# Fitting a helical minibinder to DndE

A protein surface that mixes oily and polar groups poses a double problem: a binder has to cover the nonpolar side chains without stranding their polar neighbours away from water. The site on DndE, a DNA sulfur modification protein from Pseudomonadota, was of this kind, with leucines, isoleucines and valines lying among arginines, a histidine and an asparagine.

The target sequence was: MERVKLTSTARNQLATIKRRTGIEHNNAICRHALCISLANPSVPPDENFAFAGGLEIDWRTLTGGQDDLYTNLLIVRLLSEGKRVSEDAIRQAFLQHVHRGLSYLVSRREEDLLAELASTLAHTV

The starting minibinder, 94 residues long, was: GKKEKGLKDFDKLEEAVIKQFRPKLEDLVKIFRSELPGGSPEMEEDLDEMEEIFEDEDISDEDQIKKLSKVLSKFVKRLQKKEEKKEKKKKKKR

Co-folded model of the target and the binder:
């Protein structure tokens, strides 16, 4: 997985999140979004994503040089859900999780989100 | 400020999710051993290697994650090949 695509909705959400949080880079926000969604034990919605007007990012840039780590986080998540692992499945899992995470960040204040996720992580250890 | 505190809290969440990688993989290894009767010897060796890495107390968390990621990549490639072989047998029996 060398490049990943984001929807136009995600691009707009990133702009909003930058303003609210002061985080300067799309890649850092995407990593936070991905981890927020991975911490949620529920299966993200299966969607057909449309990329017109969106963003394309190198996977190495998005992951901050930790390509293998984040790919393996997605693989472990897919395997935990009893799903087959393929490049297409990993790409779809990335899309599902990053878009769910961005939607969550945009809809909540940071303070509320972190408290909720901390409670979730304590239960799933 | 408040924005600086929020960013630090997201970094902590990211670290917490990454630290869950090892215990989740440990649980998966147990599942794969119980669900892979007749798995290849190479796949069993991959599971053994992952367990040895889990038990190695002399390596850093970063090195552990790197080693586990490498073995997991091998295991996944073998699992995909096994699934492709099953699909070919299905087509021949039709």
């Amino acid at each position: 997985m060398e490049r990943v695509k984001l929807t136009s909705t995600a691009r707009n959400q990133l702009a909003t999140i930058k303003r609210r949080t002061g985080i300067e880079h799309n890649n850092a926000i995407c990593r936070h979004a991905l981890c927020i969604s991975l911490a949620n034990p529920s299966v993200p919605p299966d969607e057909n994503f449309a990329f017109a007007g969106g963003l394309e990012i190198d996977w190495r840039t998005l992951t901050g040089g930790q390509d293998d780590l984040y790919t393996n986080l997605l693989i472990v998540r897919l395997l935990s859900e009893g799903k087959r692992v393929s490049e297409d499945a990993i790409r779809q899992a990335f899309l599902q999780h990053v878009h769910r995470g961005l939607s969550y960040l945009v809809s909540r204040r940071e303070e509320d989100l972190l408290a909720e996720l901390a409670s979730t992580l304590a239960h799933t250890v | 400020g408040k924005k600086e505190k929020g960013l630090k809290d997201f970094d902590k969440l990211e670290e917490a999710v990454i630290k869950q990688f090892r215990p989740k993989l440990e649980d998966l290894v147990k599942i794969f051993r119980s669900e892979l009767p007749g798995g290849s010897p190479e796949m069993e060796e991959d599971l053994d290697e992952m367990e040895e890495i889990f038990e190695d107390e002399d390596i850093s968390d970063e090195d552990q994650i790197k080693k586990l990621s490498k073995v997991l990549s091998k295991f996944v490639k073998r699992l995909q090949k096994k699934e492709e072989k099953k699909e070919k047998k299905k087509k021949k029996k039709r």

All structures and binding outcomes here were predicted by computer, not measured. Each mutant was compared with its parent, the best design up to that point.

## Helix 1, its leading loop and helix 3

The first mutant combined F10N and Q80W. In binder helix 1, F10 lay against target H32, I36, L105, E110, L113 and L114; in helix 3, Q80 hydrogen-bonded to the backbone of target V85. The result was likely a far poorer binder than the parent and was dropped. No reliable complex emerged. Polar asparagine may have suited that largely oily patch badly, but the bulky tryptophan could also have been responsible.

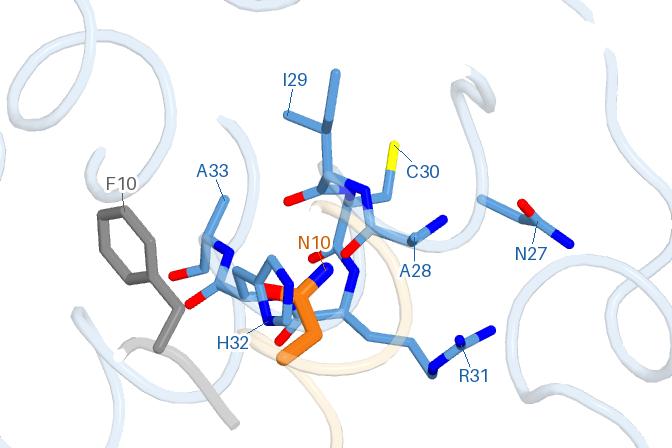
F10N, laid onto the parent's pose near target R31 and H32, with the old side chain gray, the new one orange and target residues blue. Throughout, dashed lines are the polar contacts of just the one model drawn; some don't hold up in repeat predictions, and the text doesn't count them.

Next came L7Y and F21G. The binder's loop residue L7 touched target I23, while F21 in helix 1 covered target N72, L73 and V76. With these swaps, predicted affinity fell sharply, and the binder could not be placed with confidence. Glycine removes the whole side chain and loosens helices, a plausible cause, although the tyrosine's effect was not separated.

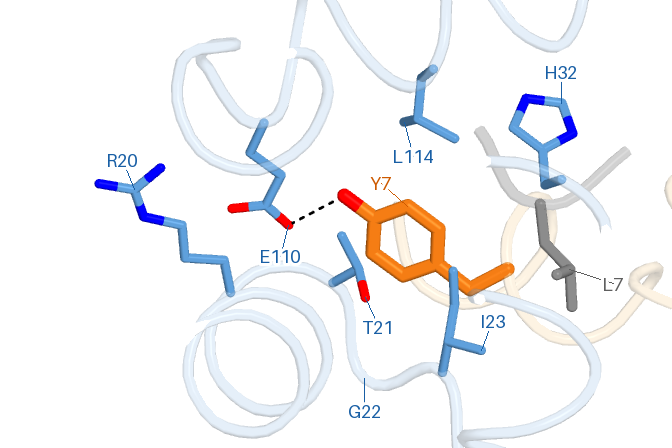
L7Y near target T21, G22 and I23.

K3E and S69T changed a loop lysine resting on target T21 and a helix 3 serine hydrogen-bonded to target N72. Our calculations indicated that the pair strongly disfavored complex formation. With no dependable structure, either the reversed charge or crowding by threonine's extra methyl group remained a possible explanation.

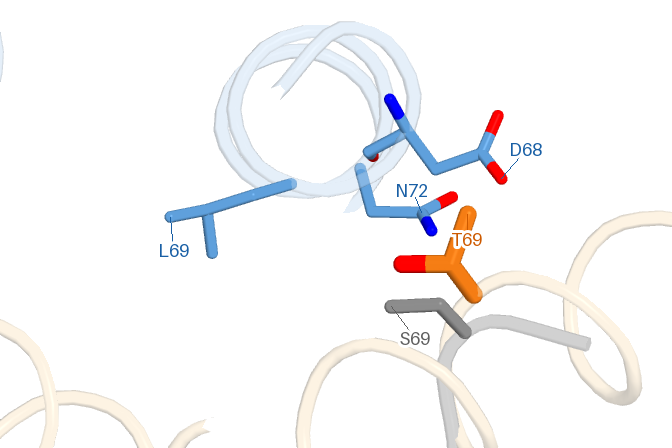
S69T, laid onto the parent's pose beside target D68, L69 and N72.

## The target's R84–V85 loop

K2R altered a binder loop residue with no steady target contact, and V76E a helix 3 residue that leaned on target V85. In this mutant, predicted recognition of the target was much poorer, and its placement was uncertain. Putting a carboxylate against a nonpolar side chain seemed a likelier cost than exchanging one positive residue for another.

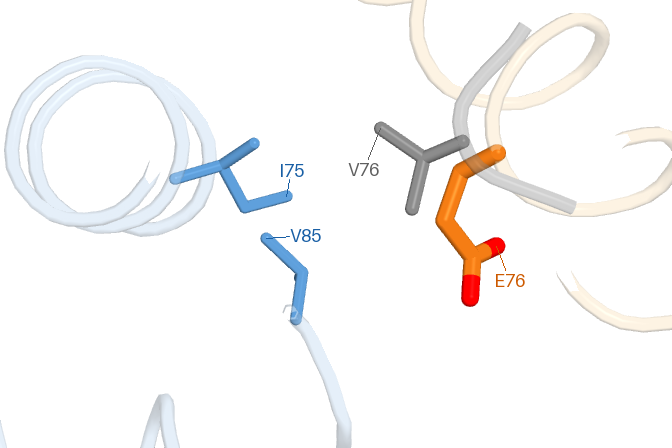
Binder V76E, laid onto the parent's pose near target I75 and V85.

K2P changed the same loop lysine, together with E83Q in helix 3, where the glutamate formed a salt bridge with target R84. This was likely a better binder, and it became the parent. Binder P2 only grazed target E110, and Q83 brushed target R84 and V85. These contacts did not explain the gain, but that salt bridge appeared dispensable.

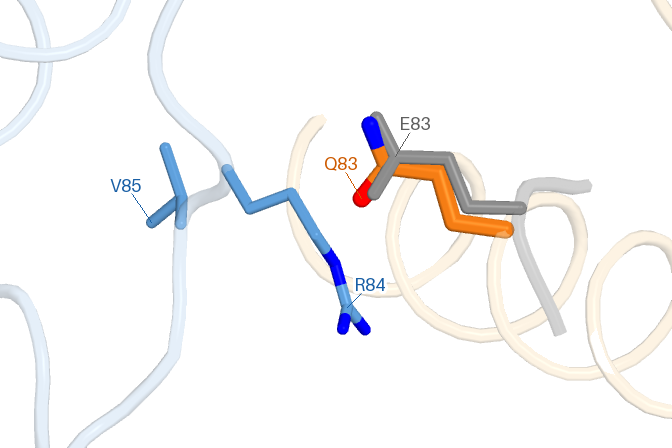
E83Q beside target R84 and V85.

## Helix 1 along the target's R31–A39 stretch

F10P and E14M both fell in helix 1. Binder F10 now touched target I23, H32, L105, L113 and L117, while E14 formed a salt bridge with target R31, met C35 and hydrogen-bonded to Y70. When both swaps went in, predicted affinity dropped steeply, so the parent stayed. No trustworthy pose resulted. Methionine cannot reproduce glutamate's charge pairing, which may have contributed.

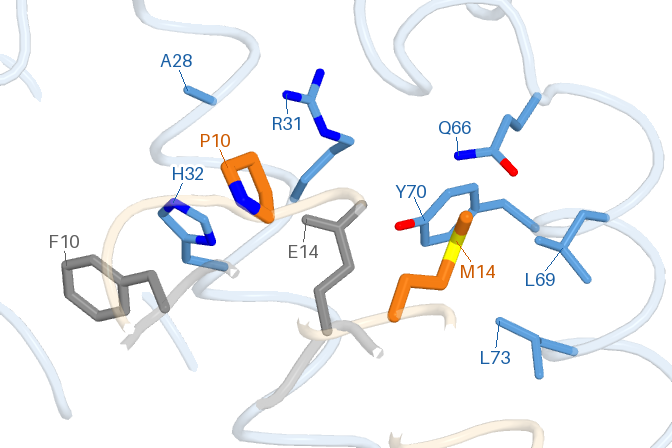
E14M and F10P, laid onto the parent's pose near target R31, H32 and Y70.

V17L enlarged a binder residue sitting on target C35, and Q80V replaced the glutamine bonded to the backbone of target V85. The calculations indicated that complex formation was heavily disfavored, and gave no clear arrangement. Leucine may have crowded a close approach between helices, or valine may have been too short to reach the target loop.

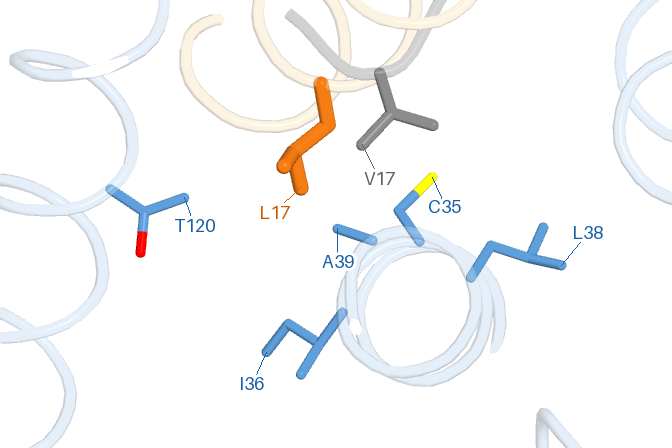
V17L near target C35, L38 and A39.

L13P and L79Q replaced two binder leucines. L13 nestled against target C35, I36, T120 and L121, whereas binder L79 only skimmed the target's own L79. Modelled recognition was far poorer. The binder shifted, with P13 meeting target R31 and H32 and Q79 remaining marginal. Despite new contacts elsewhere, binder F10 lost target L105 and L113, and E14 lost target C35. Proline probably gave up leucine's packing and may have distorted the helix.

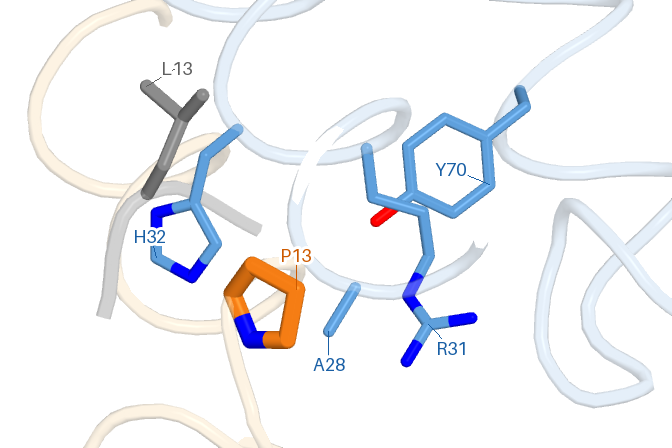
L13P near target R31 and H32, with the parent laid onto the new pose.

E14I removed the glutamate paired with target R31 and Y70, while E84W changed a helix 3 residue with no lasting target contact. The mutant was likely a much poorer binder than the parent. Its geometry was unresolved, but a second nonpolar replacement of E14 added to the suspicion that the carboxylate mattered.

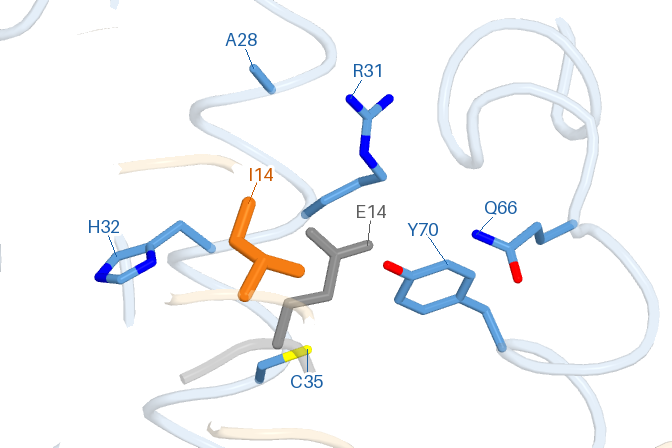
E14I near target R31, C35 and Y70.

F10P and S69T were then paired, replacing the ring that lay on target H32 and nearby leucines, and the serine linked to target N72 by a backbone hydrogen bond. With both in the binder, expected affinity fell greatly, and no credible complex formed in the model. Each swap had appeared only in company, so neither could be blamed alone.

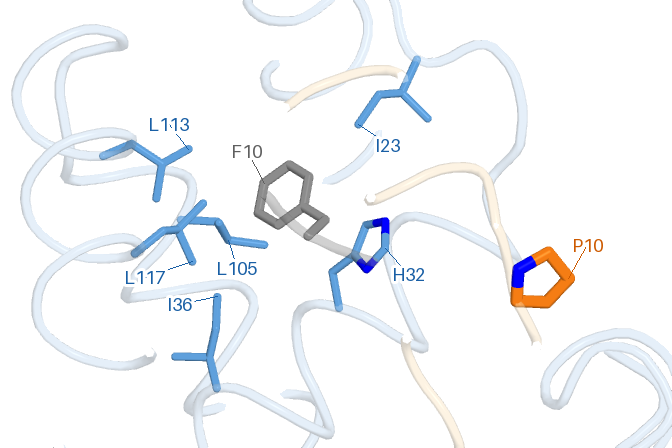
F10P, laid onto the parent's pose among target H32, L105, L113 and L117.

L13G removed the leucine against target C35 and I36, and A16R lengthened an alanine that just reached target L121 and T124. Our calculations indicated that these swaps strongly disfavored the complex, leaving its structure uncertain. Lost packing at binder position 13 would fit both this mutant and L13P, though arginine could have added its own penalty.

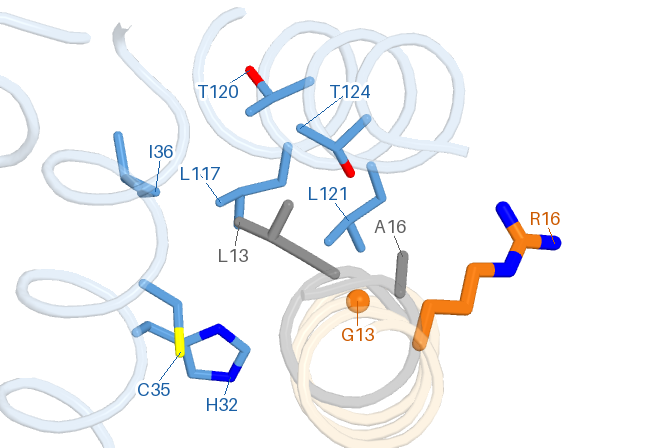
L13G and A16R near target C35, I36, L121 and T124.

F10I came with Q83Y. Binder F10 occupied the patch around target H32 and L113, and Q83 lightly touched target R84 and V85. Predicted recognition was much poorer, with no reliable pose to inspect. Keeping position 10 nonpolar was not enough in this pairing; isoleucine's branched shape or the added tyrosine might have interfered.

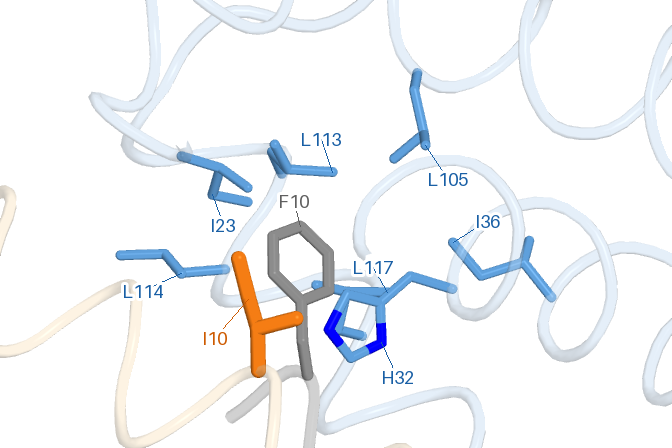
F10I among target H32, I36, L113 and L117.

## The target's N72–L79 ridge

F21L and L28Q changed two helix 1 residues, the first covering target N72, L73 and V76 and the second target V76 and L79. This was likely a far poorer binder than the parent. In a shifted pose, binder L21 met target L38, A39 and L73, while Q28 kept only target V76, and several contacts near the binder's N terminus disappeared. A smaller side chain and a more polar one probably covered the ridge less well.

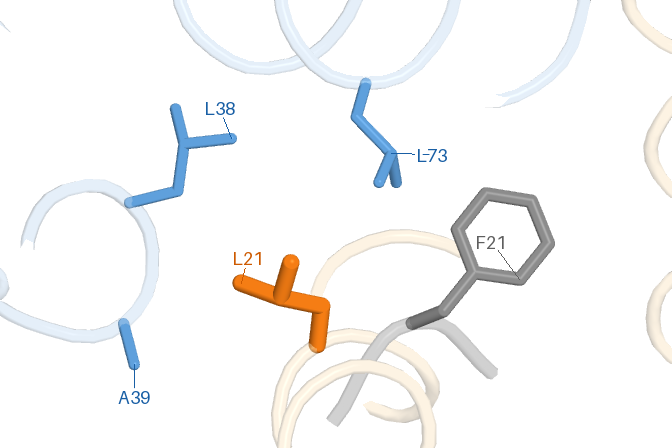
F21L near target L38, A39 and L73, with the parent laid onto the new pose.

A16E altered the alanine at the edge of target L121 and T124, and L72H a helix 3 leucine resting on target N72. When these went in, predicted affinity fell sharply. Yet binder E16 packed against target L121, and H72 hydrogen-bonded to target N72 and touched I75. A salt bridge from binder E87 to target R84 was lost. Stripping water from two polar side chains may have cost more than their contacts repaid.

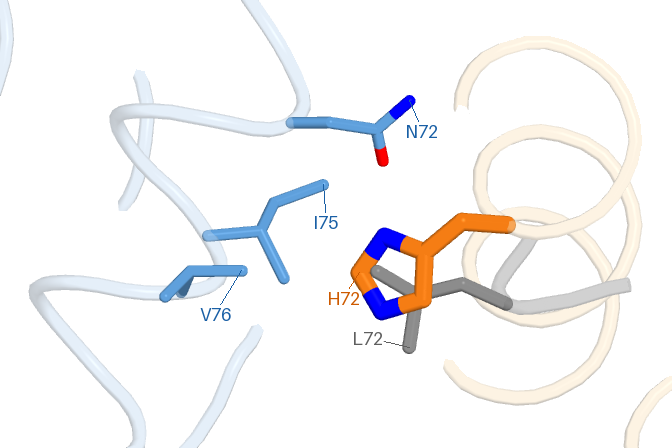
Binder L72H beside target N72, I75 and V76.

L72F and Q80M replaced that same leucine on target N72 and the glutamine bonded to target V85. The calculations indicated that the pair strongly favored complex formation, and the mutant became the parent. Binder F72 spread across target N72, I75, V76 and L79, M80 lay on target V85 and S86, and binder V76 moved from target V85 to I75. Broader nonpolar packing plausibly outweighed the lost hydrogen bond, though neither swap was tested alone.

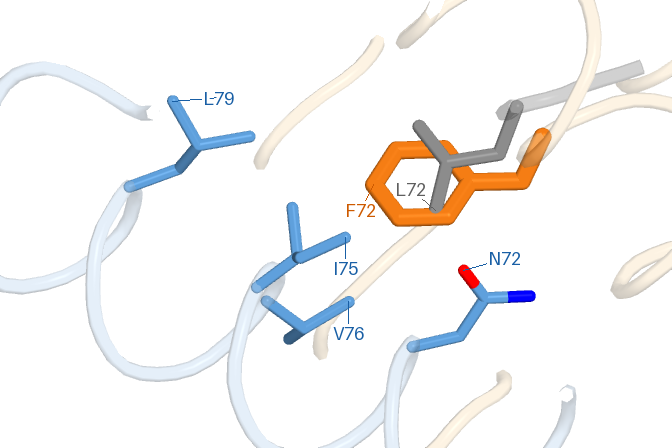
Binder L72F beside target N72, I75, V76 and L79.

## Around target R31 and H32

E14L was combined with E87D. In this parent, binder E14 formed a salt bridge with target R31, hydrogen-bonded to H32 and touched C35, while binder E87 scarcely reached target R84. Modelled recognition was far poorer. The pose shifted and L14 settled on target L69 and Y70; a salt bridge from D87 to target R84 did not rescue the mutant. As with methionine and isoleucine, losing the charge at position 14 was a likely cause.

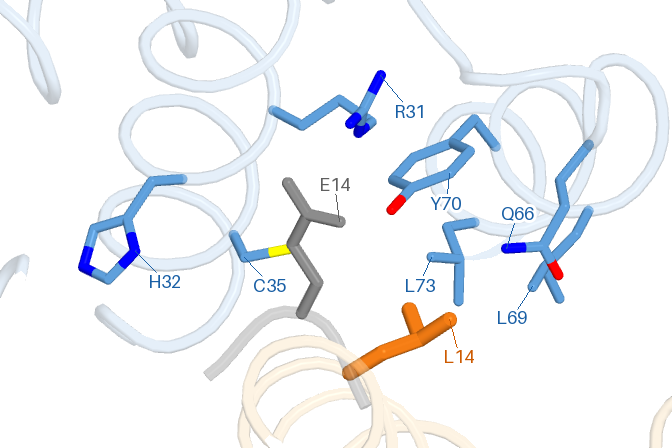
E14L near target R31, L69 and Y70.

F10P was also tried with R94Q. Binder F10 touched target H32, L105 and L113, while the terminal R94 had no stable target contact. With these swaps, predicted affinity rose, and both were kept. The binder shifted so that P10 met target H32, E116 and L117, and Q94 stayed free. Binder L13 gained target H32 and I65 gained target L69, as the leading loop released target T21 and I23. Proline is often tolerated at the start of a helix and may have suited this placement. Its earlier poor showings could have reflected the accompanying swaps or the different parent.

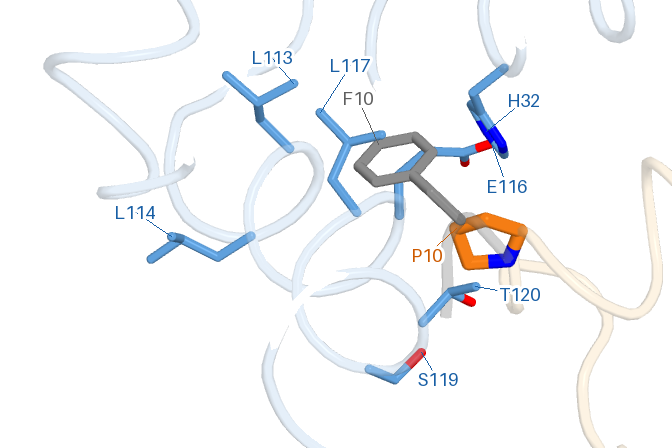
F10P near target H32, E116 and L117.

## What DndE asked of a binder

The best design carried K2P, F10P, L72F, Q80M, E83Q and R94Q, and was predicted to bind far better than the start.

Its sequence was: GPKEKGLKDPDKLEEAVIKQFRPKLEDLVKIFRSELPGGSPEMEEDLDEMEEIFEDEDISDEDQIKKLSKVFSKFVKRLMKKQEKKEKKKKKKQ

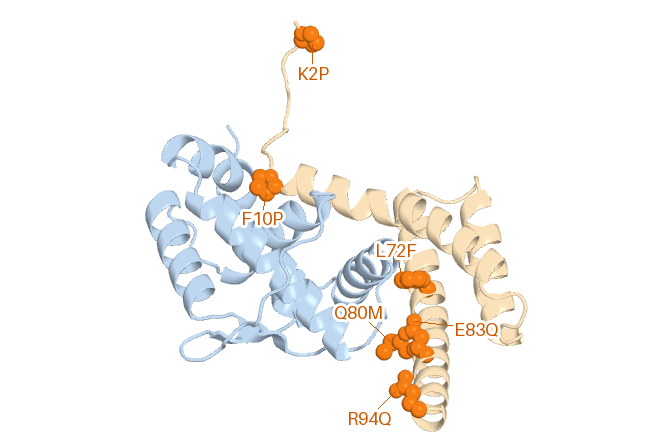
The whole final complex, with the target pale blue, the binder pale orange and side chains that differ from the start as orange spheres.

The predictions favored a broad nonpolar face built from two helices. Binder L13 and V17 covered the area around target C35, binder I18 and I65 shared target L69, and binder F21, L28, F32, F72 and V76 covered the target's N72–L79 ridge. The best design had aromatic rings at 21 and 72, a long nonpolar side chain at 80 and a proline at 10, whose value depended on context. Polar groups had specific partners: binder E14 paired with target R31, binder S69 and S73 with target N72, and binder E87 with target R84.

Because swaps always came in pairs, lessons about single positions remained inferences. The predictions argued against making binder position 14 nonpolar, shrinking 13 or 21, replacing serine 69 with threonine, or putting polar or charged side chains at 28, 72 or 76. They favored keeping a carboxylate opposite target R31 and covering the oily ridge more fully.